Student: The target is a bacterial four-helix bundle protein, with this sequence: MNQQQNPKESDWKQFRKMVPGLRERYLEETIPYIQDVLNDKNRTPTQRFWDTYKKMEKTGRILEDCLDGHSRSKMEMYMSLMFRYGLLKDEDLKHFSEELQDNLQRIRGFWER

The starting binder is a nanobody: QVQLVETGGGLVQAGGSLRLSCAASGRTFSDLAIAWFRQAPGTEREFVALILSNGKTNYADSVKGRFVISRDNDKNMAYLQMNSLKSEDTAIYYCGAADPLPGLNLRGGEDYDYWGQGTQVTVSS

Structure prediction before any mutation:
């Protein structure tokens, strides 16, 4: 668990406002990859079904890890997870305080952000 | 549907070099993310390096500057050049591959869909 103090009210409000859109954006980006597996003629029907199932399961786990947190005190922890998973992008961070941006930048290092 | 085979492991003196190879078969390699993990006895598999389909790379801090991951999509091969080897690098090295999917961490082994059998690297003093 990260070191935590309650976030600024402005950052908390921005976070709550942004989460539903982040969910939809992630799913919009992800569904074509799942469709590609389901429609892949180089796979047997059995492979298409179970490979698709695995992809949807991975997607579902990411959503659960990132979107079940509604605690103000855990906001930075959930934002850190979202950033690591690519749900939260660099341009999204610009809407938050500099302190929060600095804290999240230390997690940077993975290419999908 | 993707088969991975590692080669190039062996015994090497500290300070020496080895090059590991990962051969893929079964389908086109070019859209996969490829990674090397390693596992010493009694430990969990540990991330070493990854290379994305677009050629971008990422390394564990313990190997940065010493190891170089690369890929040859025409030959369906990925490579790990290991330089300045230390006794701490002794492990079984595994090649892993992942189909593209947004949100994958790729530094965690759980995100990889295909694995090779591993190749032993032993670094002696």
């Amino acid at each position: 668990m990260n070191q935590q103090q309650n976030p600024k009210e402005s950052d908390w409000k921005q976070f709550r406002k942004m989460v539903p859109g982040l969910r939809e954006r992630y799913l919009e980006e992800t569904i074509p990859y799942i469709q590609d597996v389901l429609n892949d003629k180089n796979r047997t029907p059995t492979q298409r079904f179970w490979d698709t199932y695995k992809k949807m399961e991975k997607t579902g786990r990411i959503l659960e890890d990132c979107l079940d947190g509604h605690s103000r005190s855990k906001m930075e922890m959930y934002m850190s997870l979202m950033f690591r998973y690519g749900l939260l992008k660099d341009e999204d961070l610009k809407h938050f305080s500099e302190e929060l941006q600095d804290n999240l930048q230390r997690i940077r290092g993975f290419w999908e952000r | 549907q993707v088969q991975l085979v590692e080669t190039g492991g062996g015994l090497v003196q500290a300070g020496g070099s080895l090059r590991l190879s990962c051969a893929a078969s079964g389908r086109t390699f070019s859209d996969l993310a490829i990674a090397w993990f390693r596992q010493a006895p009694g430990t969990e598999r540990e991330f070493v390096a990854l290379i994305l389909s677009n050629g971008k790379t990422n390394y564990a801090d313990s190997v940065k500057g010493r190891f170089v991951i690369s890929r040859d999509n025409d030959k369906n091969m990925a490579y790990l050049q290991m330089n300045s080897l230390k006794s701490e690098d002794t492990a079984i090295y595994y090649c892993g591959a992942a189909d593209p999917l947004p949100g994958l961490n790729l530094r965690g082994g759980e995100d990889y869909d295909y694995w090779g059998q591993g190749t032993q690297v032993t670094v002696s003093s």

How does it sit on the target?

Tutor: The structures and outcomes here all come from prediction, and none is an experimental measurement. Numbering runs sequentially along each chain, without an antibody scheme.

The binder holds on through CDR3. Its P100 and P102 rest on target Y33, and P102 also touches E29 and T30 and makes a backbone hydrogen bond to Y26. Binder L101 lies against target K55 and K58, and L104 against K58. Binder D99 forms a salt bridge with target R43, D113 with K55 and K58, and the D111 backbone hydrogen-bonds to K58. Each variant is built on and compared with the best design so far, the reference.

Student: Binder L52, in CDR2, has no steady target contact. Is complex formation predicted to be favoured or disfavoured by L52F?

Tutor: Disfavoured, with no convincing pose. The contacts don't explain why, though a bulkier ring might disturb the binder's own loops.

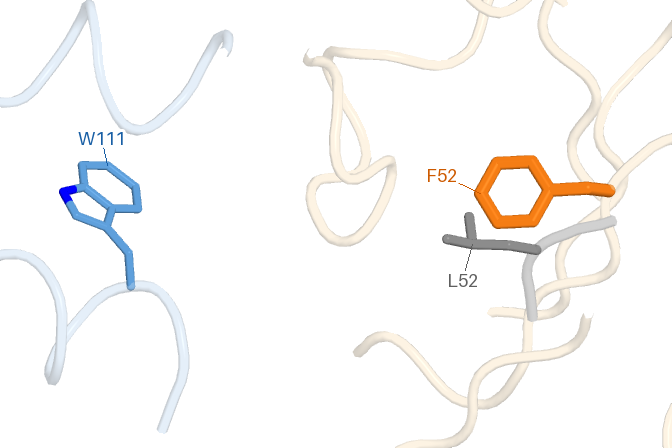
L52F near target W111, with the old side chain gray, the new one orange and target residues blue. In every panel, a dashed line is a polar contact in that particular model; only those that persist from model to model count as bonds in the text.

Student: Binder G103, in CDR3, grazes target Y26, I62 and Y85. With G103E, does the model make the binder less sticky?

Tutor: Yes, far less, and no reliable pose emerges. Glutamate brings bulk and charge to a largely nonpolar spot that may have room only for glycine.

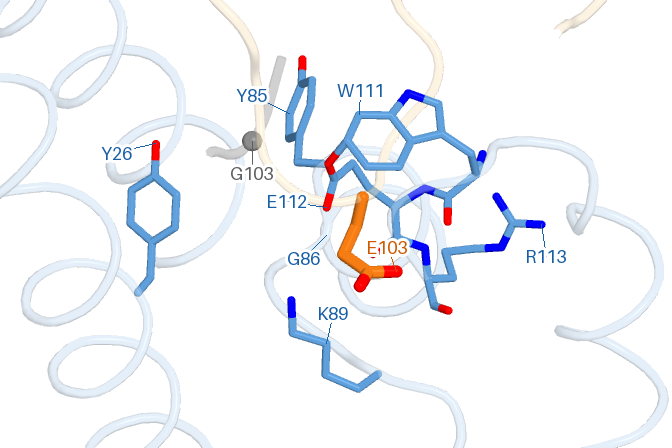
G103E laid onto the earlier pose, with target residues including Y26 and Y85.

Student: Binder L101 lies against target K55 and K58. Would L101Y hurt the predicted grip?

Tutor: Yes, badly, leaving no dependable pose. A rigid aromatic ring is probably too large for this site.

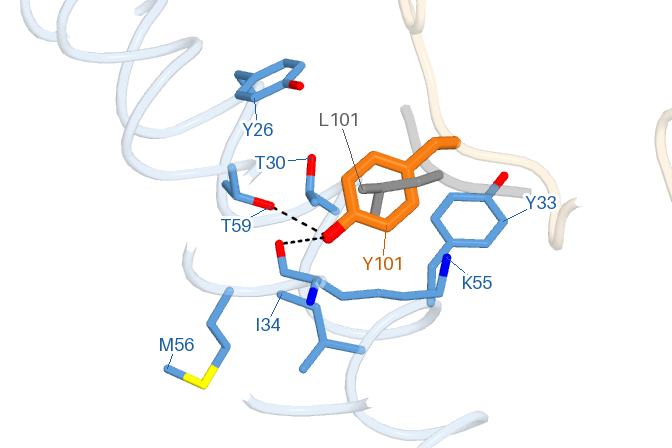
L101Y with target residues including T30, Y33, K55 and T59.

Student: Binder L104 rests on target K58. Is L104Q expected to weaken or strengthen the grip?

Tutor: Weaken it greatly, with the pose left uncertain. Leucine may cover the nonpolar stem of that lysine, or support its own loop, in a way a polar amide cannot.

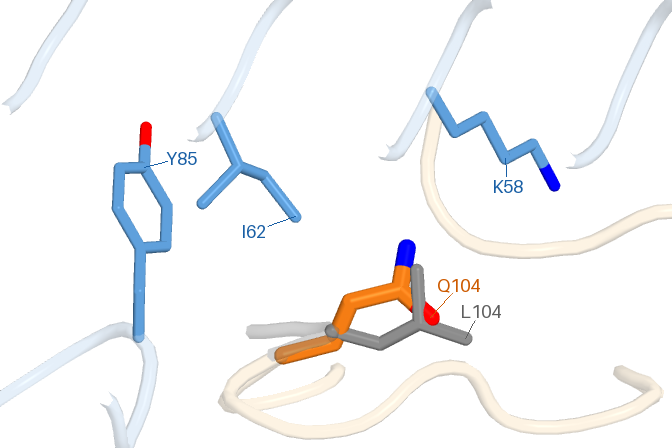
L104Q laid onto the earlier pose, with target K58, I62 and Y85.

Student: Binder L32, in CDR1, makes no lasting contact. After L32Y, does predicted binding go down?

Tutor: No, it goes up, and this becomes the reference. Y32 only brushes target R43, but the pose shifts. Binder R27 gains a salt bridge with target D51, the P100 backbone bonds to target K55, and L101 reaches target T30, while D113 loses its bridge to K55. The benefit probably comes largely from this reseating.

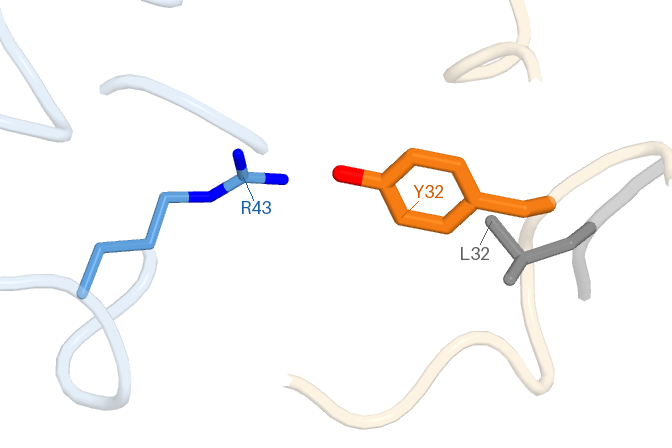
L32Y beside target R43.

Student: Its neighbour, binder D31, also lacks a steady contact. Does the prediction have D31T favouring or disfavouring the complex?

Tutor: Favouring it, so T31 is carried forward. It lightly touches target R43, and the adjacent binder Y32 now hydrogen-bonds to that arginine. A small neutral side chain may help CDR1 settle there, even though charge alone would argue for aspartate.

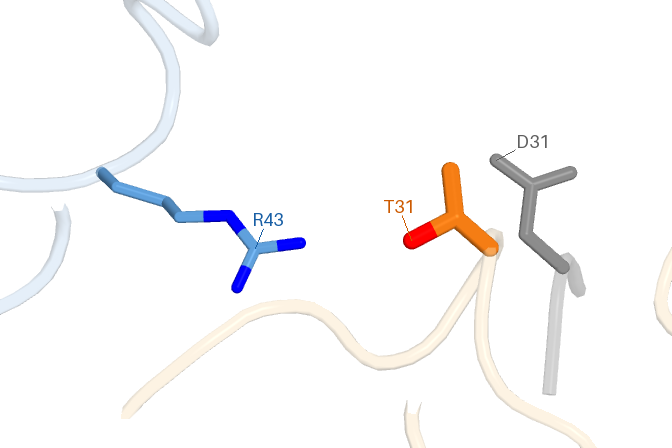
D31T beside target R43.

Student: Binder G108, in CDR3, has no regular contact with the target. Does G108L make the modelled binder less sticky?

Tutor: Yes, much less. L108 finds no steady partner. Binder D99 loses a salt bridge it has in the reference with target K55, and D111 loses both its backbone bond to target K58 and a bridge to R61. The leucine seems to disturb the loop without compensation.

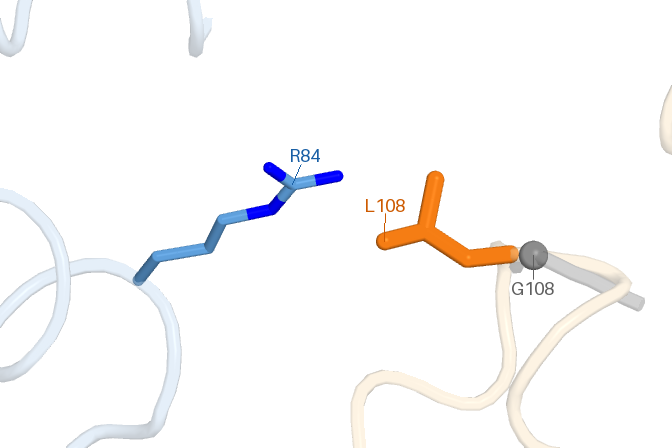
G108L with target R84.

Student: Binder Y32 hydrogen-bonds to target R43. Would Y32F be expected to hurt the grip?

Tutor: Yes, severely. F32 keeps no steady contact, binder R27 leaves target Q47, and the bridge from binder D99 to target K55 goes. Only a hydroxyl has been removed, so it probably helps position the binder.

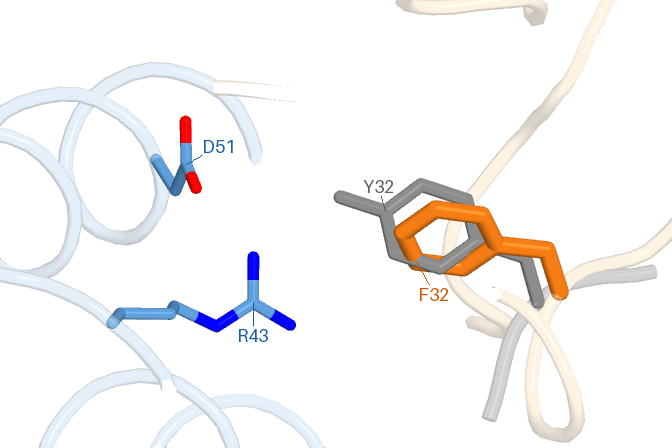
Y32F with target R43 and D51.

Student: In CDR3, binder A98 has no steady contact, while L101 touches target T30, K55 and K58. Does A98V/L101Q weaken or strengthen the computed grip?

Tutor: It strengthens it, and both replacements enter the reference. V98 just reaches target K58. Q101 still lies against target K55 and K58, and adds hydrogen bonds to T59 and the K55 backbone. Binder D99 no longer sits near the like charge of target D51, although D111 loses its bridge to target R61. The new bonds are a plausible cause, but this variant cannot separate the two replacements.

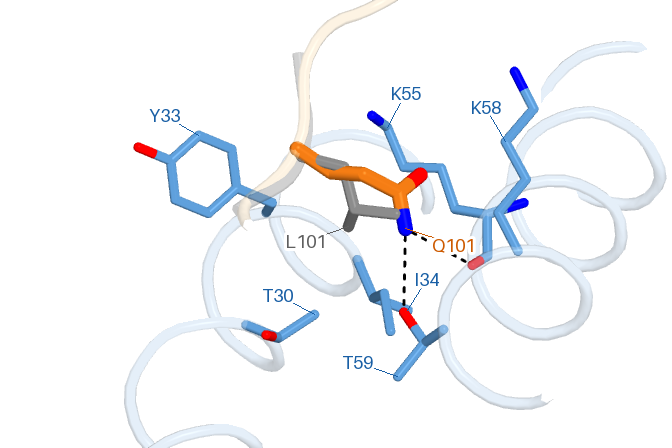
L101Q with target residues including K55, K58 and T59.

Student: Binder P102 nestles against target Y26, T30 and Y33, with a backbone bond to Y26. After P102L, does binding drop in the model?

Tutor: Yes, steeply. The binder takes a different pose, with L102 against target V37, D51 and K55. Proline's compact ring probably both fits the original site and fixes the loop's turn.

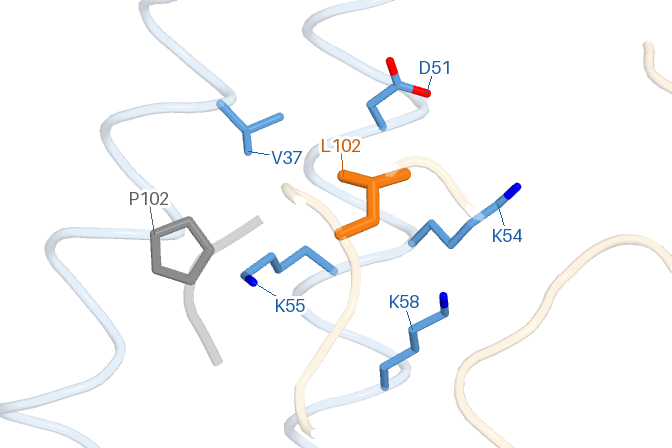
P102L with the old binder laid onto the new pose, showing target residues including V37, D51 and K55.

Student: Binder G108 still has no steady contact. On the present reference, is complex formation predicted to be favoured or disfavoured by G108L?

Tutor: Favoured, and L108 is kept. It now lies against target R84, which also gains salt bridges from binder E110 and D111. Binder D113 gains one with target K54, while D111 gives up its backbone bond to K58. The only difference from the earlier G108L variant is A98V/L101Q, which presumably sets the loop so that leucine can reach R84. A replacement's effect can depend on the rest of the loop.

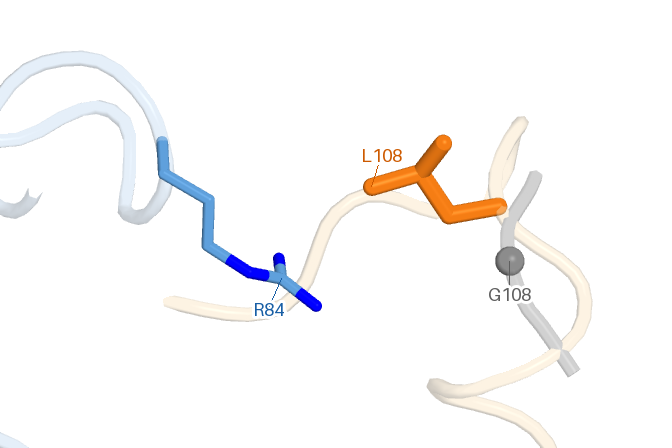
G108L with target R84.

Student: Binder T31 now hydrogen-bonds to target R43. With T31Y, is the binder predicted to be less sticky?

Tutor: Yes, by a wide margin. Y31 merely skims target D40, N42 and R43. Binder R27, N105 and Y114 pick up contacts with target Q47, Y85 and K54 respectively, but both bridges to target R84 vanish. The large ring may tilt the binder away from them.

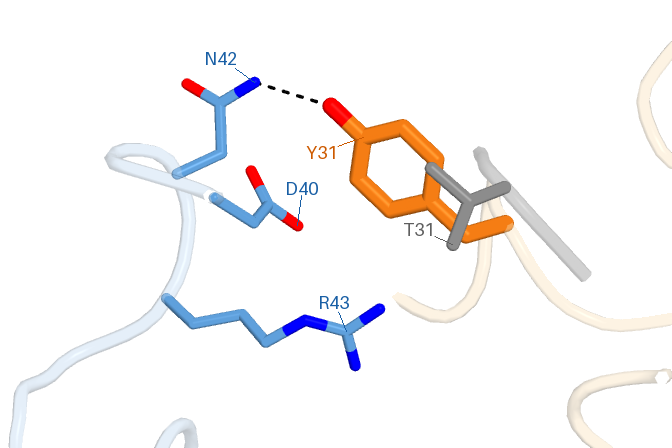
T31Y with target D40, N42 and R43.

Student: Binder Q101 lies against target K55 and K58 and bonds to T59 and the K55 backbone. Would Q101L hurt the modelled grip?

Tutor: Yes, it would weaken it. Leucine touches target T30, K55 and K58 but cannot make those hydrogen bonds. With V98 unchanged, this shows that glutamine contributes in its own right. It probably offers polar bonding while staying slimmer and more flexible than tyrosine.

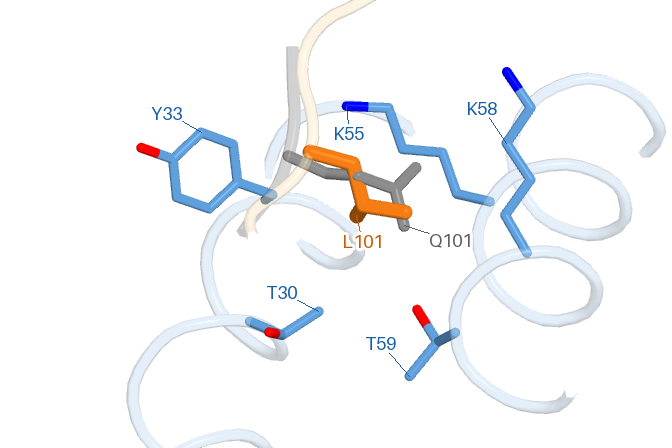
Q101L with target T30, Y33, K55, K58 and T59.

Student: Binder G103 lightly touches target Y26, I62, R84 and Y85. Does G103I weaken or strengthen the predicted grip?

Tutor: It weakens it sharply, and no trustworthy pose remains. Isoleucine is uncharged, so the trouble here is likely size, or a backbone shape that needs glycine.

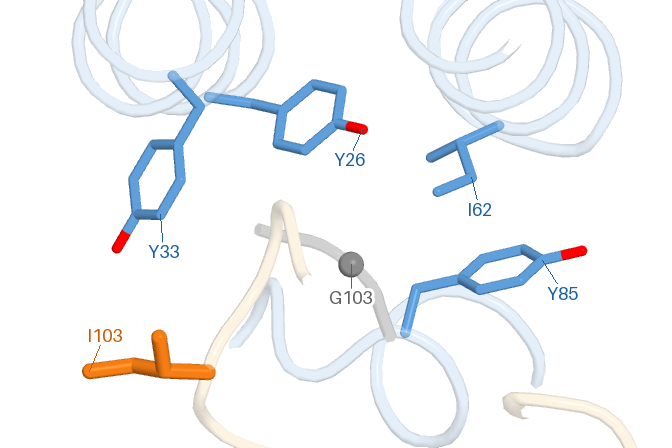
G103I laid onto the earlier pose, with target Y26, Y33, I62 and Y85.

Student: Binder N58, in CDR2, makes no steady contact. After N58D, does computed binding go down?

Tutor: Yes, it does. D58 has no steady contact either, yet binder D113 loses its bridge to target K54. The contacts offer no explanation for this distant effect.

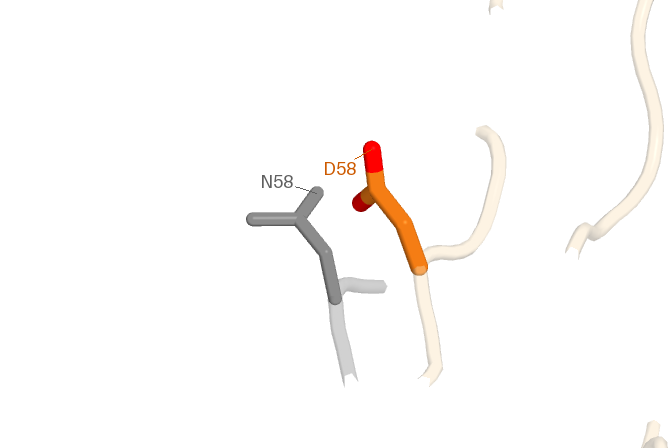
N58D, with no target residue close enough to be drawn.

Student: Back at binder G103, with its faint contacts to target Y26, I62, R84 and Y85, is the modelled complex favoured or disfavoured by G103L?

Tutor: Strongly disfavoured. L103 does sit against target Y26, I62, G86 and L87, and binder L104 and D111 regain target K58 while Y114 bonds to K54. But binder P102 loses its hold on target Y26, and E110 its bridge to R84. Leucine seems to make room by displacing more valuable contacts.

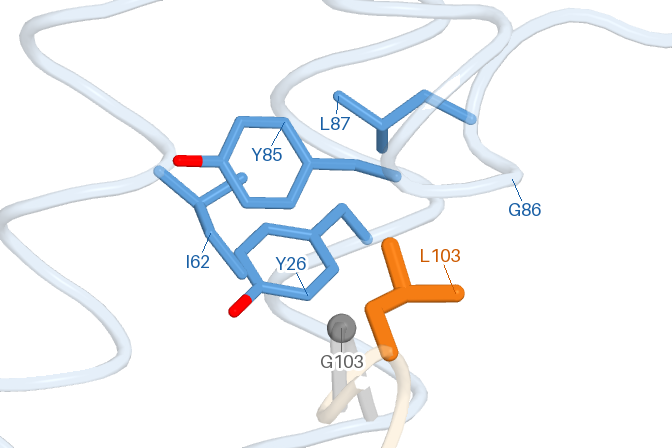
G103L with target Y26, I62, Y85, G86 and L87.

Student: Binder R27 pairs with target D51 while near the like charge of R43, and the binder's P100 backbone bonds to target K55. Does R27G/P100R make the binder less sticky in the prediction?

Tutor: Yes, far less, with no settled pose. The pair removes a salt bridge, loosens CDR3 and puts a positive charge near target K55. Any of these could be responsible.

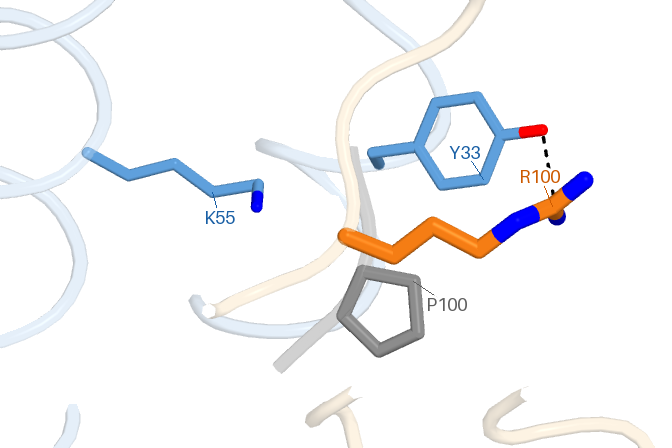
P100R with target Y33 and K55.

Student: Binder T31 bonds to target R43, and P102 lies on target Y26, E29, T30 and Y33, with its backbone bond to Y26. Would T31S/P102A hurt the expected grip?

Tutor: Yes, greatly, and the model cannot place the binder with confidence. Serine keeps a hydroxyl, so I suspect the lost proline ring, but the two replacements are not separated here.

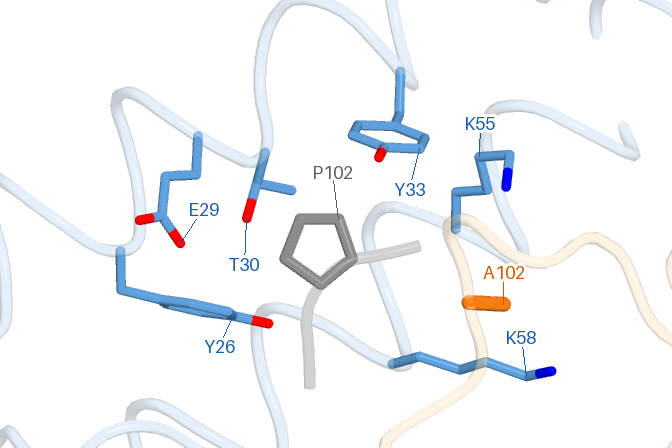
P102A laid onto the earlier pose, with target residues including Y26, E29, T30 and Y33.

Student: Which design comes out best overall?

Tutor: The one carrying D31T/L32Y/A98V/L101Q/G108L. It has a confident modelled interface and is predicted to bind far better than the start. Its sequence is: QVQLVETGGGLVQAGGSLRLSCAASGRTFSTYAIAWFRQAPGTEREFVALILSNGKTNYADSVKGRFVISRDNDKNMAYLQMNSLKSEDTAIYYCGAVDPQPGLNLRLGEDYDYWGQGTQVTVSS

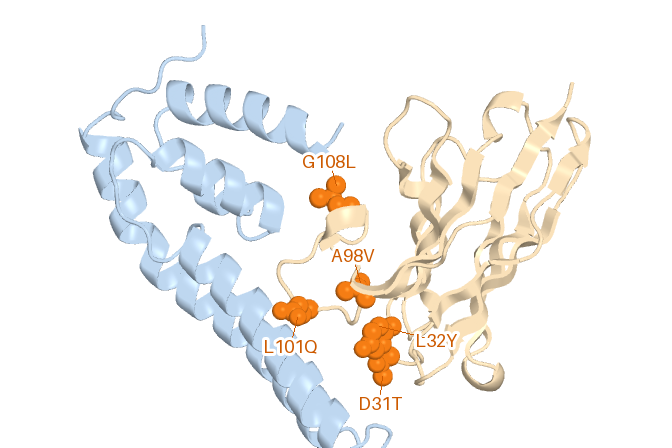
The whole final complex, with the target pale blue, the binder pale orange and the side chains that differ from the start as orange spheres.

Student: What does this target want from a binder?

Tutor: The predictions favour a compact CDR3 tip against the target's helices. That means proline at binder 102 for target Y26, E29, T30 and Y33, glycine at 103, and glutamine at 101 to bond with target T59 and the K55 backbone. Leucine is preferred to glutamine at binder 104, and the P100 backbone adds a bond to target K55.

Around that tip, acidic binder residues meet the target's positive charges: D99 with R43 and K55, D113 with K54 and K58, and E110 and D111 with R84. Leucine at binder 108 helps at R84, but only once V98 and Q101 are in place as a pair. In CDR1, R27 pairs with target D51 and a small threonine at 31 bonds to target R43. Tyrosine is favoured at binder 32, although it has no steady contact in the final model.

The predictions argue against aromatic bulk at binder 31, 52 or 101, a side chain at 103, and giving up P102 or the Y32 hydroxyl. They also disfavour aspartate at binder 58, so acidity is no benefit in itself. New contacts seem to help only when the main existing ones survive.